# Shaping a helical minibinder against carbon monoxide dehydrogenase

The starting design was a 63-residue, three-helix minibinder modelled against carbon monoxide dehydrogenase from Chloroflexota.

Target sequence: MRFEGTTDIAAPRERVWAFLTDPVAVSSCGPDVQRVDVLDPEHFKVVARAGVGPIRATFAFDVHFVELHPPTHGVIRARGQAPGSAVEMTNTLELADQGPAQTSVRWTSDVVVNGTIASVGARLMQGAADKITKQVFACIKSKLEATPATAAASSDGSGAT

Starting binder sequence: SPYAIVYILMLFGATVEEIQELVEEYIEEAEENGNEKERRELLEVRAVLRVMKKAEEEEARNN

In silico complex, binder last:
């Protein structure tokens, strides 16, 4: 299954890049992340839970940076496992500078779900993709735009306090 | 399994309510199209979502 879109973010391209390629920062937009383990510069392990109350599953993800060309192009692969289910996600990011504090993010996500999932699972994933991607990028945009400049803006010497 | 699908969707940020809305739309569509296999599978997913919704309501009441 393939999903794609474009999101405009009111932040400098290098800030957007740093956020999107930092598993800890991006995980603040994900549900119930328990741990992020950095194994090496190209490999992270993320442990997340999904579900409600006593009805929960724990997923272990291996996240690999397949290609990184900062600050414009990245390919990130994540493989997650829980009992009876496996998911692989390959994300491609293309960042374009739209001005001093404006970035356009073109993204793709290729999702493969393996296991005993019936055909309805693929259809549900397709139907949910628009809502999921809207929510994820709204969170990312909010966090990047809520901190409109790095902390350096308060120390730029322009006389502002 | 229907649990696995729901867990994966929630990992991508979907709420129980959002998945419920989608499942109801697809049940209607399967009924209109006479797709009994898909309808049965969606009813299994709906059952899981109902259990999760009850658990969510219980957490809210206990807090």
């Amino acid at each position: 299954m393939r999903f794609e879109g474009t999101t405009d973010i009111a932040a400098p391209r290098e800030r957007v890049w740093a956020f999107l390629t930092d598993p800890v920062a991006v995980s603040s937009c994900g549900p119930d992340v328990q741990r992020v383990d950095v194994l090496d510069p190209e490999h992270f392990k993320v442990v997340a839970r999904a579900g409600v109350g006593p009805i929960r599953a724990t997923f272990a993800f291996d996240v690999h940076f397949v290609e990184l060309h900062p600050p414009t192009h990245g390919v990130i692969r994540a493989r997650g496992q829980a009992p009876g289910s496996a998911v692989e996600m390959t994300n491609t990011l293309e960042l374009a500078d739209q001005g001093p504090a404006q970035t356009s993010v073109r993204w793709t996500s290729d999702v493969v779900v393996n296991g005993t999932i019936a055909s309805v699972g693929a259809r549900l994933m397709q139907g949910a993709a628009d809502k999921i991607t809207k929510q994820v990028f709204a969170c990312i945009k909010s966090k990047l735009e809520a901190t409109p400049a790095t902390a350096a803006a308060s120390s730029d010497g322009s006389g502002a306090t | 399994s229907p649990y696995a699908i729901v867990y994966i969707l929630m990992l991508f940020g979907a709420t129980v309510e959002e998945i419920q809305e989608l499942v109801e739309e697809y049940i209607e569509e399967a009924e209109e199209n006479g797709n009994e296999k898909e309808r049965r599978e969606l009813l299994e997913v709906r059952a899981v979502l109902r259990v999760m919704k009850k658990a969510e309501e219980e957490e809210a009441r206990n807090n």

Binder helix 1 laid Y7, I8, L11 and F12 against a hydrophobic surface that included target F59, F61, M89 and M125. Helices 2 and 3 met the target helix bearing V120, R123, L124 and K131, and the far end of helix 3 reached the target loop from G51 to I55.

Nothing here was measured: the structures were computed, and every binding outcome was inferred from them. Each design was built from, and compared with, the best so far, called the incumbent.

## 1. L9V, L22A and L42K

All three binder leucines touched target L124. L9 also met target M125, L22 met G127 and A128, and L42 met V120. Predicted affinity decreased sharply, and no reliable pose emerged. Shortening two leucines and replacing the third with a charge probably eroded the hydrophobic cover of this target helix.

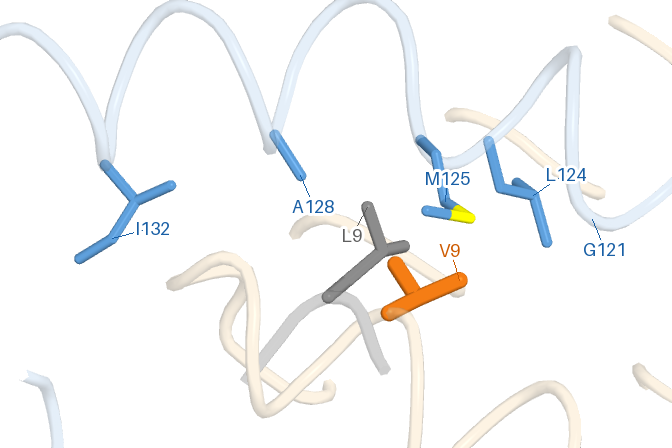
Binder L9V near target L124 and M125, with the old side chain gray, the new one orange and target residues blue. These views use one predicted model apiece and draw its polar contacts as dashes; the text counts only contacts that most of the models share.

## 2. A4E

Binder A4, in helix 1, only grazed target S85. Glutamate was predicted to be harmless but offered no advantage, so it was not kept. It rested against target G84, while binder I8 gained target V87. This peripheral site seemed to have room for a charge.

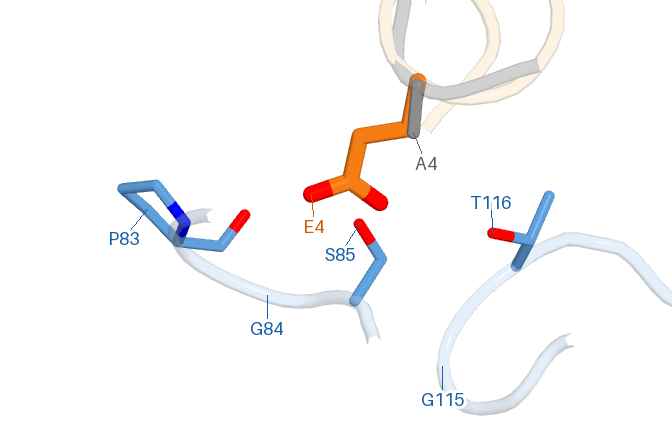
Binder A4E beside target P83, G84 and S85.

## 3. E29Q

In helix 2, binder E29 formed a salt bridge with target R123. The design ranked level with the incumbent, which stayed. Q29 hydrogen-bonded to the same arginine, perhaps an adequate replacement, while the salt bridge from binder E59 to target R56 disappeared.

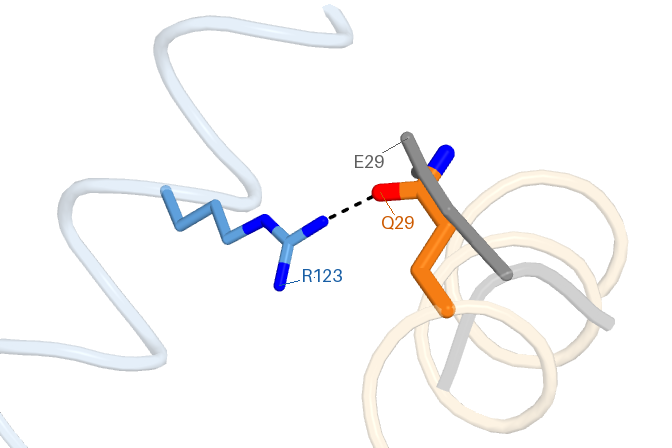
Binder E29Q beside target R123.

## 4. I8F

Binder I8, in helix 1, lay against target V113 and M125. Predicted affinity hardly moved, and the incumbent stood. The ring met target F59, A82, S85 and V87 instead, and binder L11 gained target A48. Binder F12 lost target V111, and binder E59 its hydrogen bond to target G53, so gains and losses may have cancelled.

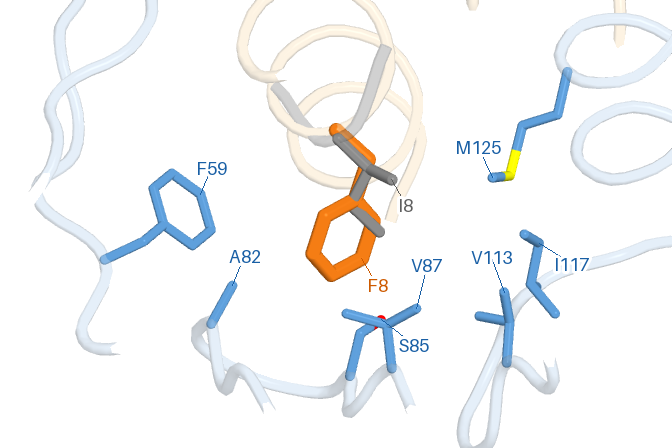
Binder I8F among target F59, A82, S85, V87, V113 and M125.

## 5. Y7I, F12L and E38Y

Binder Y7 spread over target A50, G51, I55, R56, A57 and F59, while binder F12 met target M89, V111, M125 and I132. In helix 3, binder E38 paired with target R123. The combination was computed to be strongly unfavorable, leaving the binder's placement uncertain. Removing the helix 1 rings, the salt bridge or both could have been responsible.

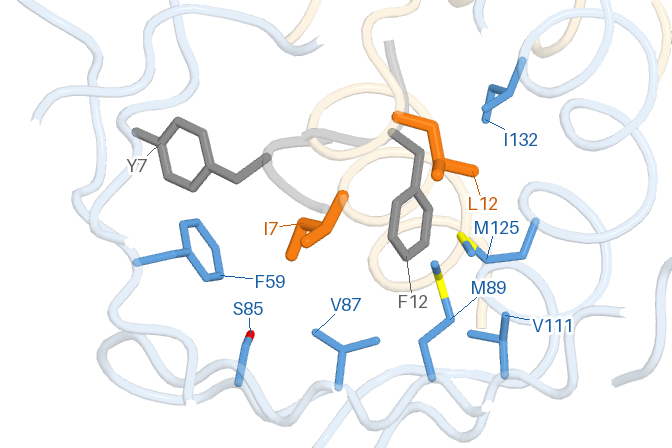
Binder Y7I and F12L, laid onto the earlier design's pose, near target F59, M89, M125 and I132.

## 6. L9Y, L22V and V23F

Binder L9 in helix 1 and L22 and V23 in helix 2 converged on target L124. This design ranked lower and yielded no dependable pose. Larger rings alongside a shorter valine may have spoiled the fit around the target leucine, although no substitution was isolated.

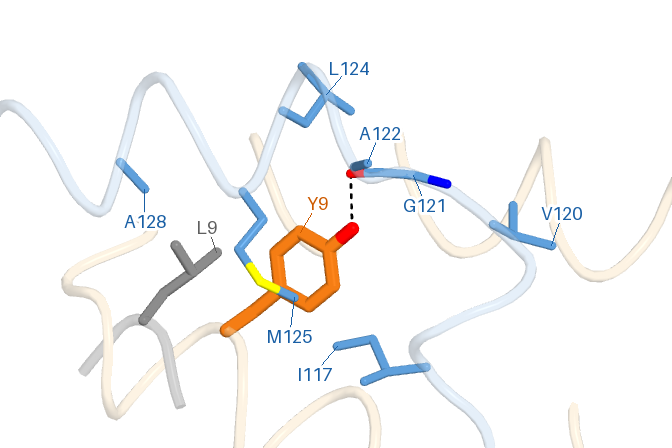
Binder L9Y near target G121, L124 and M125.

## 7. E18Q, Y26W and A55L

Binder E18 touched target K131 and hydrogen-bonded to Q135. Binder Y26 leaned on target R123 and L124, and binder A55 skimmed target V52, P54 and I55. The substitutions were predicted to destabilize the complex severely. With no trustworthy pose, the cause remained unclear, though crowding by the larger side chains or loss of charge near target K131 was plausible.

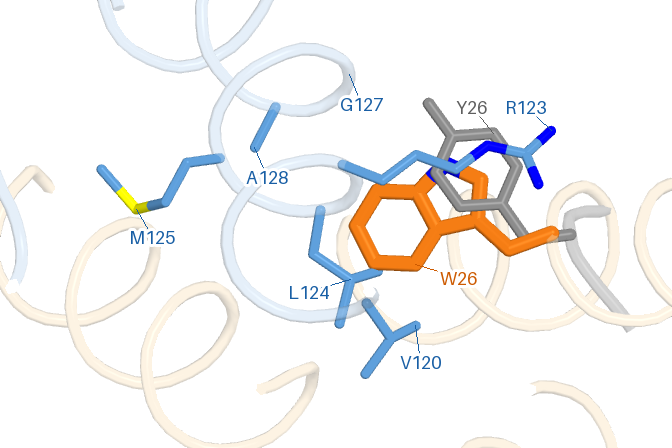
Binder Y26W, laid onto the earlier design's pose, beside target R123 and L124.

## 8. S1D, V16I and V48A

Binder S1 made a backbone hydrogen bond to target T116, V16 brushed target V52, and V48 had no persistent target partner. The set was computed to be neutral and was not retained. D1 lost the hydrogen bond, I16 settled against target V52, and binder E41 gained target I117. Added packing may have offset the lost bond.

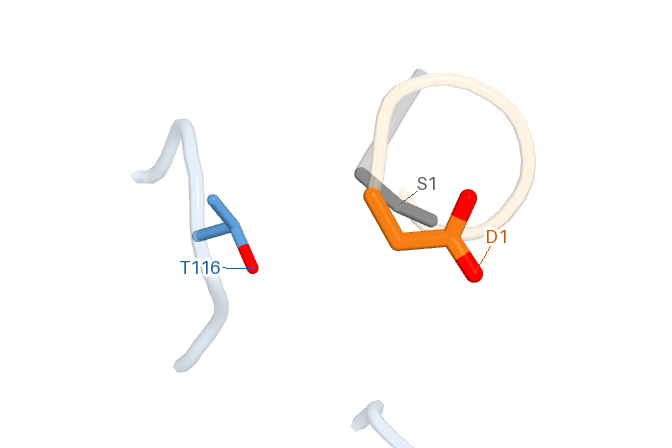
Binder S1D beside target T116.

## 9. Y7R, M10Q and M52F

Binder Y7 covered the patch around target A50, I55 and F59, while M10 touched target G51 and M52 touched target I55. Predicted affinity was essentially unchanged, so the incumbent remained.

R7 kept target A50, A57 and F59 and hydrogen-bonded to the I55 backbone. Q10 bonded to the backbone of target G51, and F52 covered both G51 and I55. Binder A55 gained target I55, while binder E59 lost its bond to target G53. Losing the tyrosine ring may have masked benefits along the loop.

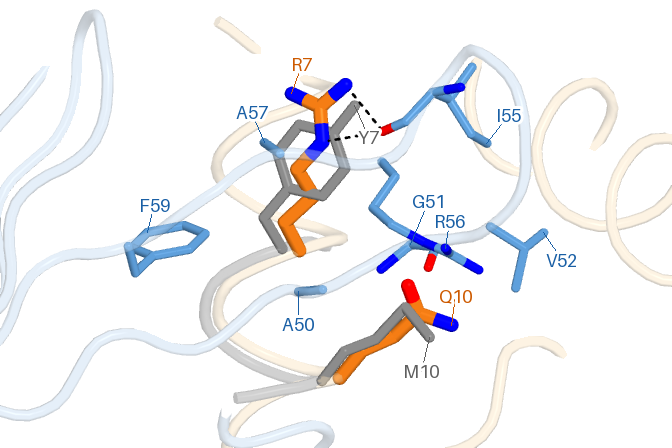
Binder Y7R and M10Q near target A50, G51, I55, A57 and F59.

## 10. S1A, F12Y and V23A

Binder S1 bonded to target T116, F12 sat among target M89, V111, M125 and I132, and V23 touched target L124. Together the substitutions were predicted to be harmful. A1 and A23 made only glancing contacts, Y12 lost target V111, and binder A14 lost target I132, although binder I5, I8 and L11 gained packing. A hydroxyl in a nonpolar pocket was a plausible cost, but the alanines could also have contributed.

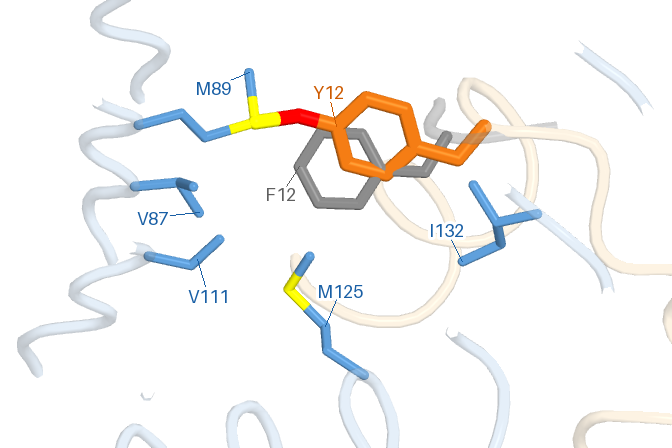
Binder F12Y among target V87, M89, V111, M125 and I132.

## 11. M52N

Binder M52, in helix 3, rested on target I55. With asparagine, predicted affinity decreased and the binder could not be placed reliably. A short polar amide was probably a poor partner for the target isoleucine.

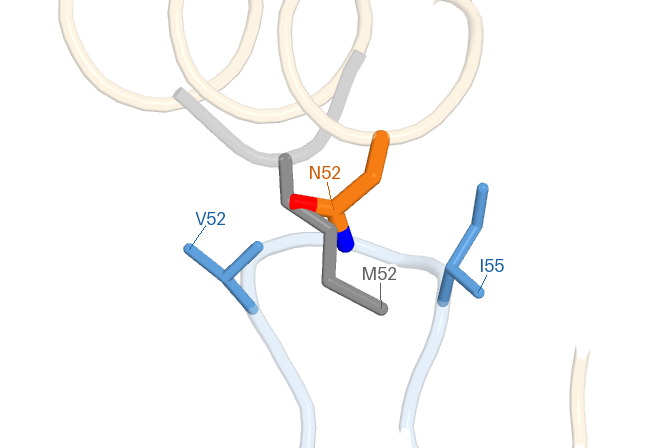
Binder M52N near target V52 and I55.

## 12. S1Q

At the binder's N terminus, S1 made its backbone hydrogen bond to target T116. Glutamine ranked about the same and was not adopted. It only brushed target G115 and T116, suggesting that the terminal bond contributed little.

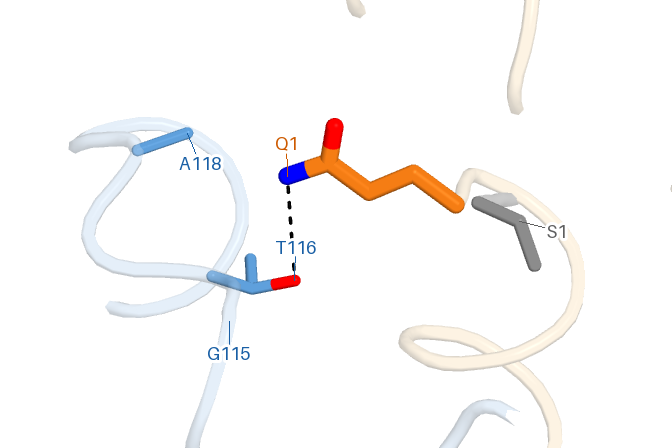
Binder S1Q near target G115, T116 and A118.

## 13. L9F, E41R and E56Y

Binder L9 contacted target L124 and M125, while in helix 3, E41 met target V120 and E56 met target V52. The design ranked far lower, without a credible pose. Phenylalanine may have fitted poorly against the target helix, or the new arginine may have been repelled by target R123. Their effects could not be separated from that of E56Y.

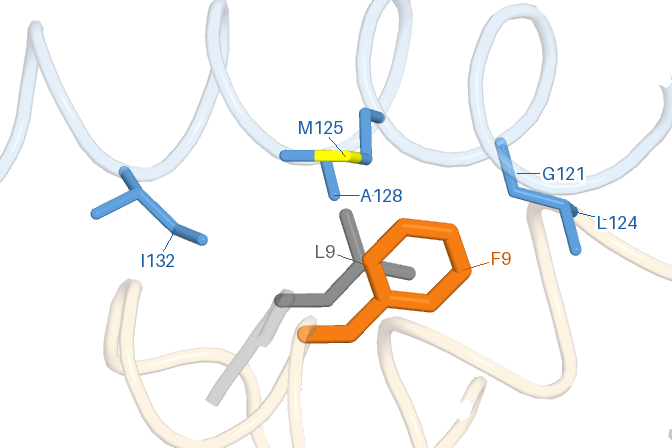
Binder L9F near target L124, M125 and A128.

## 14. I8F, M10Q and M52F

Binder I8 touched target V113 and M125, M10 touched target G51, and M52 touched target I55. This combination was predicted to stabilize the complex and became the incumbent.

F8 kept target M125 and reached Q81, A82, S85, A86 and V87. Q10 hydrogen-bonded to the target G51 backbone, and F52 spanned target G51 and I55. Binder Y7 traded packing against target G51 and R56 for a bond to the I55 backbone. Binder L11 gained target A48, and target I55 exchanged binder Y3 for A55.

I8F had been neutral alone, as had the other pair alongside Y7R. The gain may therefore have required engaging the target's strands and loop together, or simply retaining binder Y7.

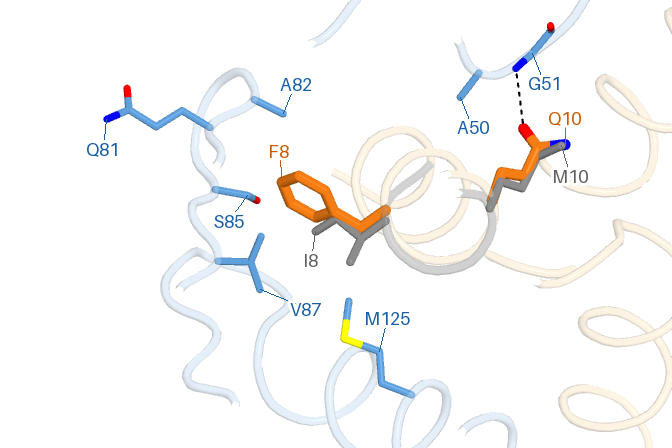
Binder I8F and M10Q near target G51, Q81, A82, S85, V87 and M125.

## 15. E18D

In the new incumbent, binder E18 lay against target K131 and formed a salt bridge with it. Predicted affinity increased with aspartate, and the substitution was carried forward. D18 made the same contacts, so these did not explain the gain. Possibly the shorter side chain gave up less flexibility on pairing.

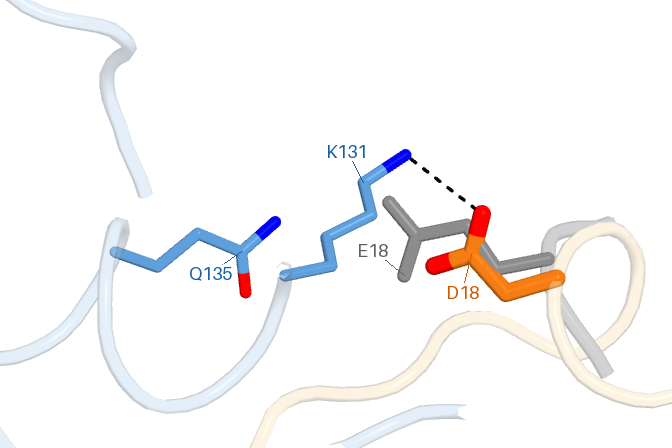
Binder E18D near target K131 and Q135.

## 16. A14V

Binder A14, in the loop after helix 1, touched target I132. Valine was computed to be unfavorable, and alanine stayed. V14 added target A128, but binder F8 lost target G80 and Q81, and binder F12 lost target V87. The branched side chain may have nudged helix 1 out of its seat.

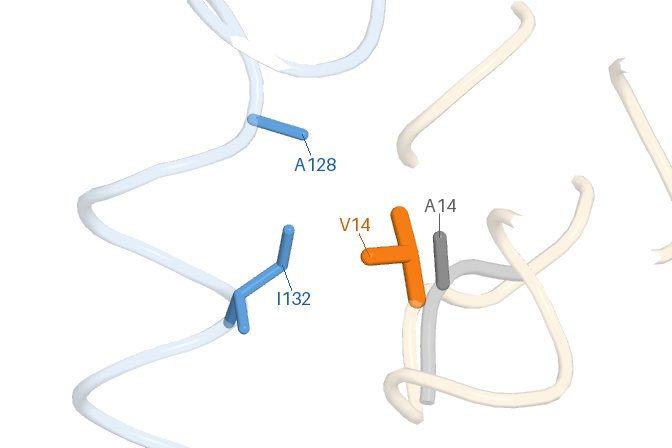
Binder A14V beside target A128 and I132.

## The best design and what the target favored

Design 15, carrying I8F, M10Q, E18D and M52F, was the best overall and ranked far higher than the start.

Final binder sequence: SPYAIVYFLQLFGATVEDIQELVEEYIEEAEENGNEKERRELLEVRAVLRVFKKAEEEEARNN

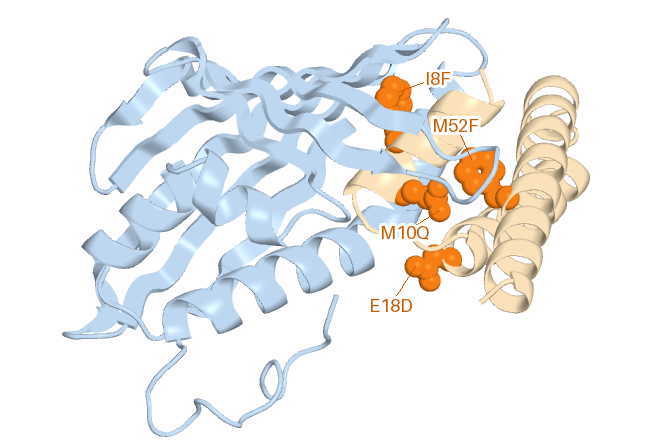
The final complex, with the target pale blue, the binder pale orange and the side chains changed by I8F, M10Q, E18D and M52F as orange spheres.

The predictions favored a hydrophobic face on binder helix 1, with aromatic Y7, F8 and F12 and aliphatic L11 covering target F59, F61, V87, M89 and M125, and a small alanine at position 14. Along the target's G51–I55 loop, they favored a large nonpolar side chain at binder position 52 and a hydrogen-bonding glutamine at 10, although F8, Q10 and F52 showed a benefit only as a group.

Against the target helix, the preferred design kept aliphatic binder residues at 9, 22, 23 and 42 and tyrosine at 26. Acidic groups bordered this patch: binder E29 and E38 faced target R123, with glutamine tolerated at 29, and aspartate outranked glutamate at 18, opposite target K131. Binder positions 1 and 4 accepted polar replacements.

The clearest changes to avoid were a short polar residue at binder position 52 and branched bulk at 14. Resizing L9 or L22 and replacing F12 also accompanied lower predicted affinity, though always alongside other substitutions.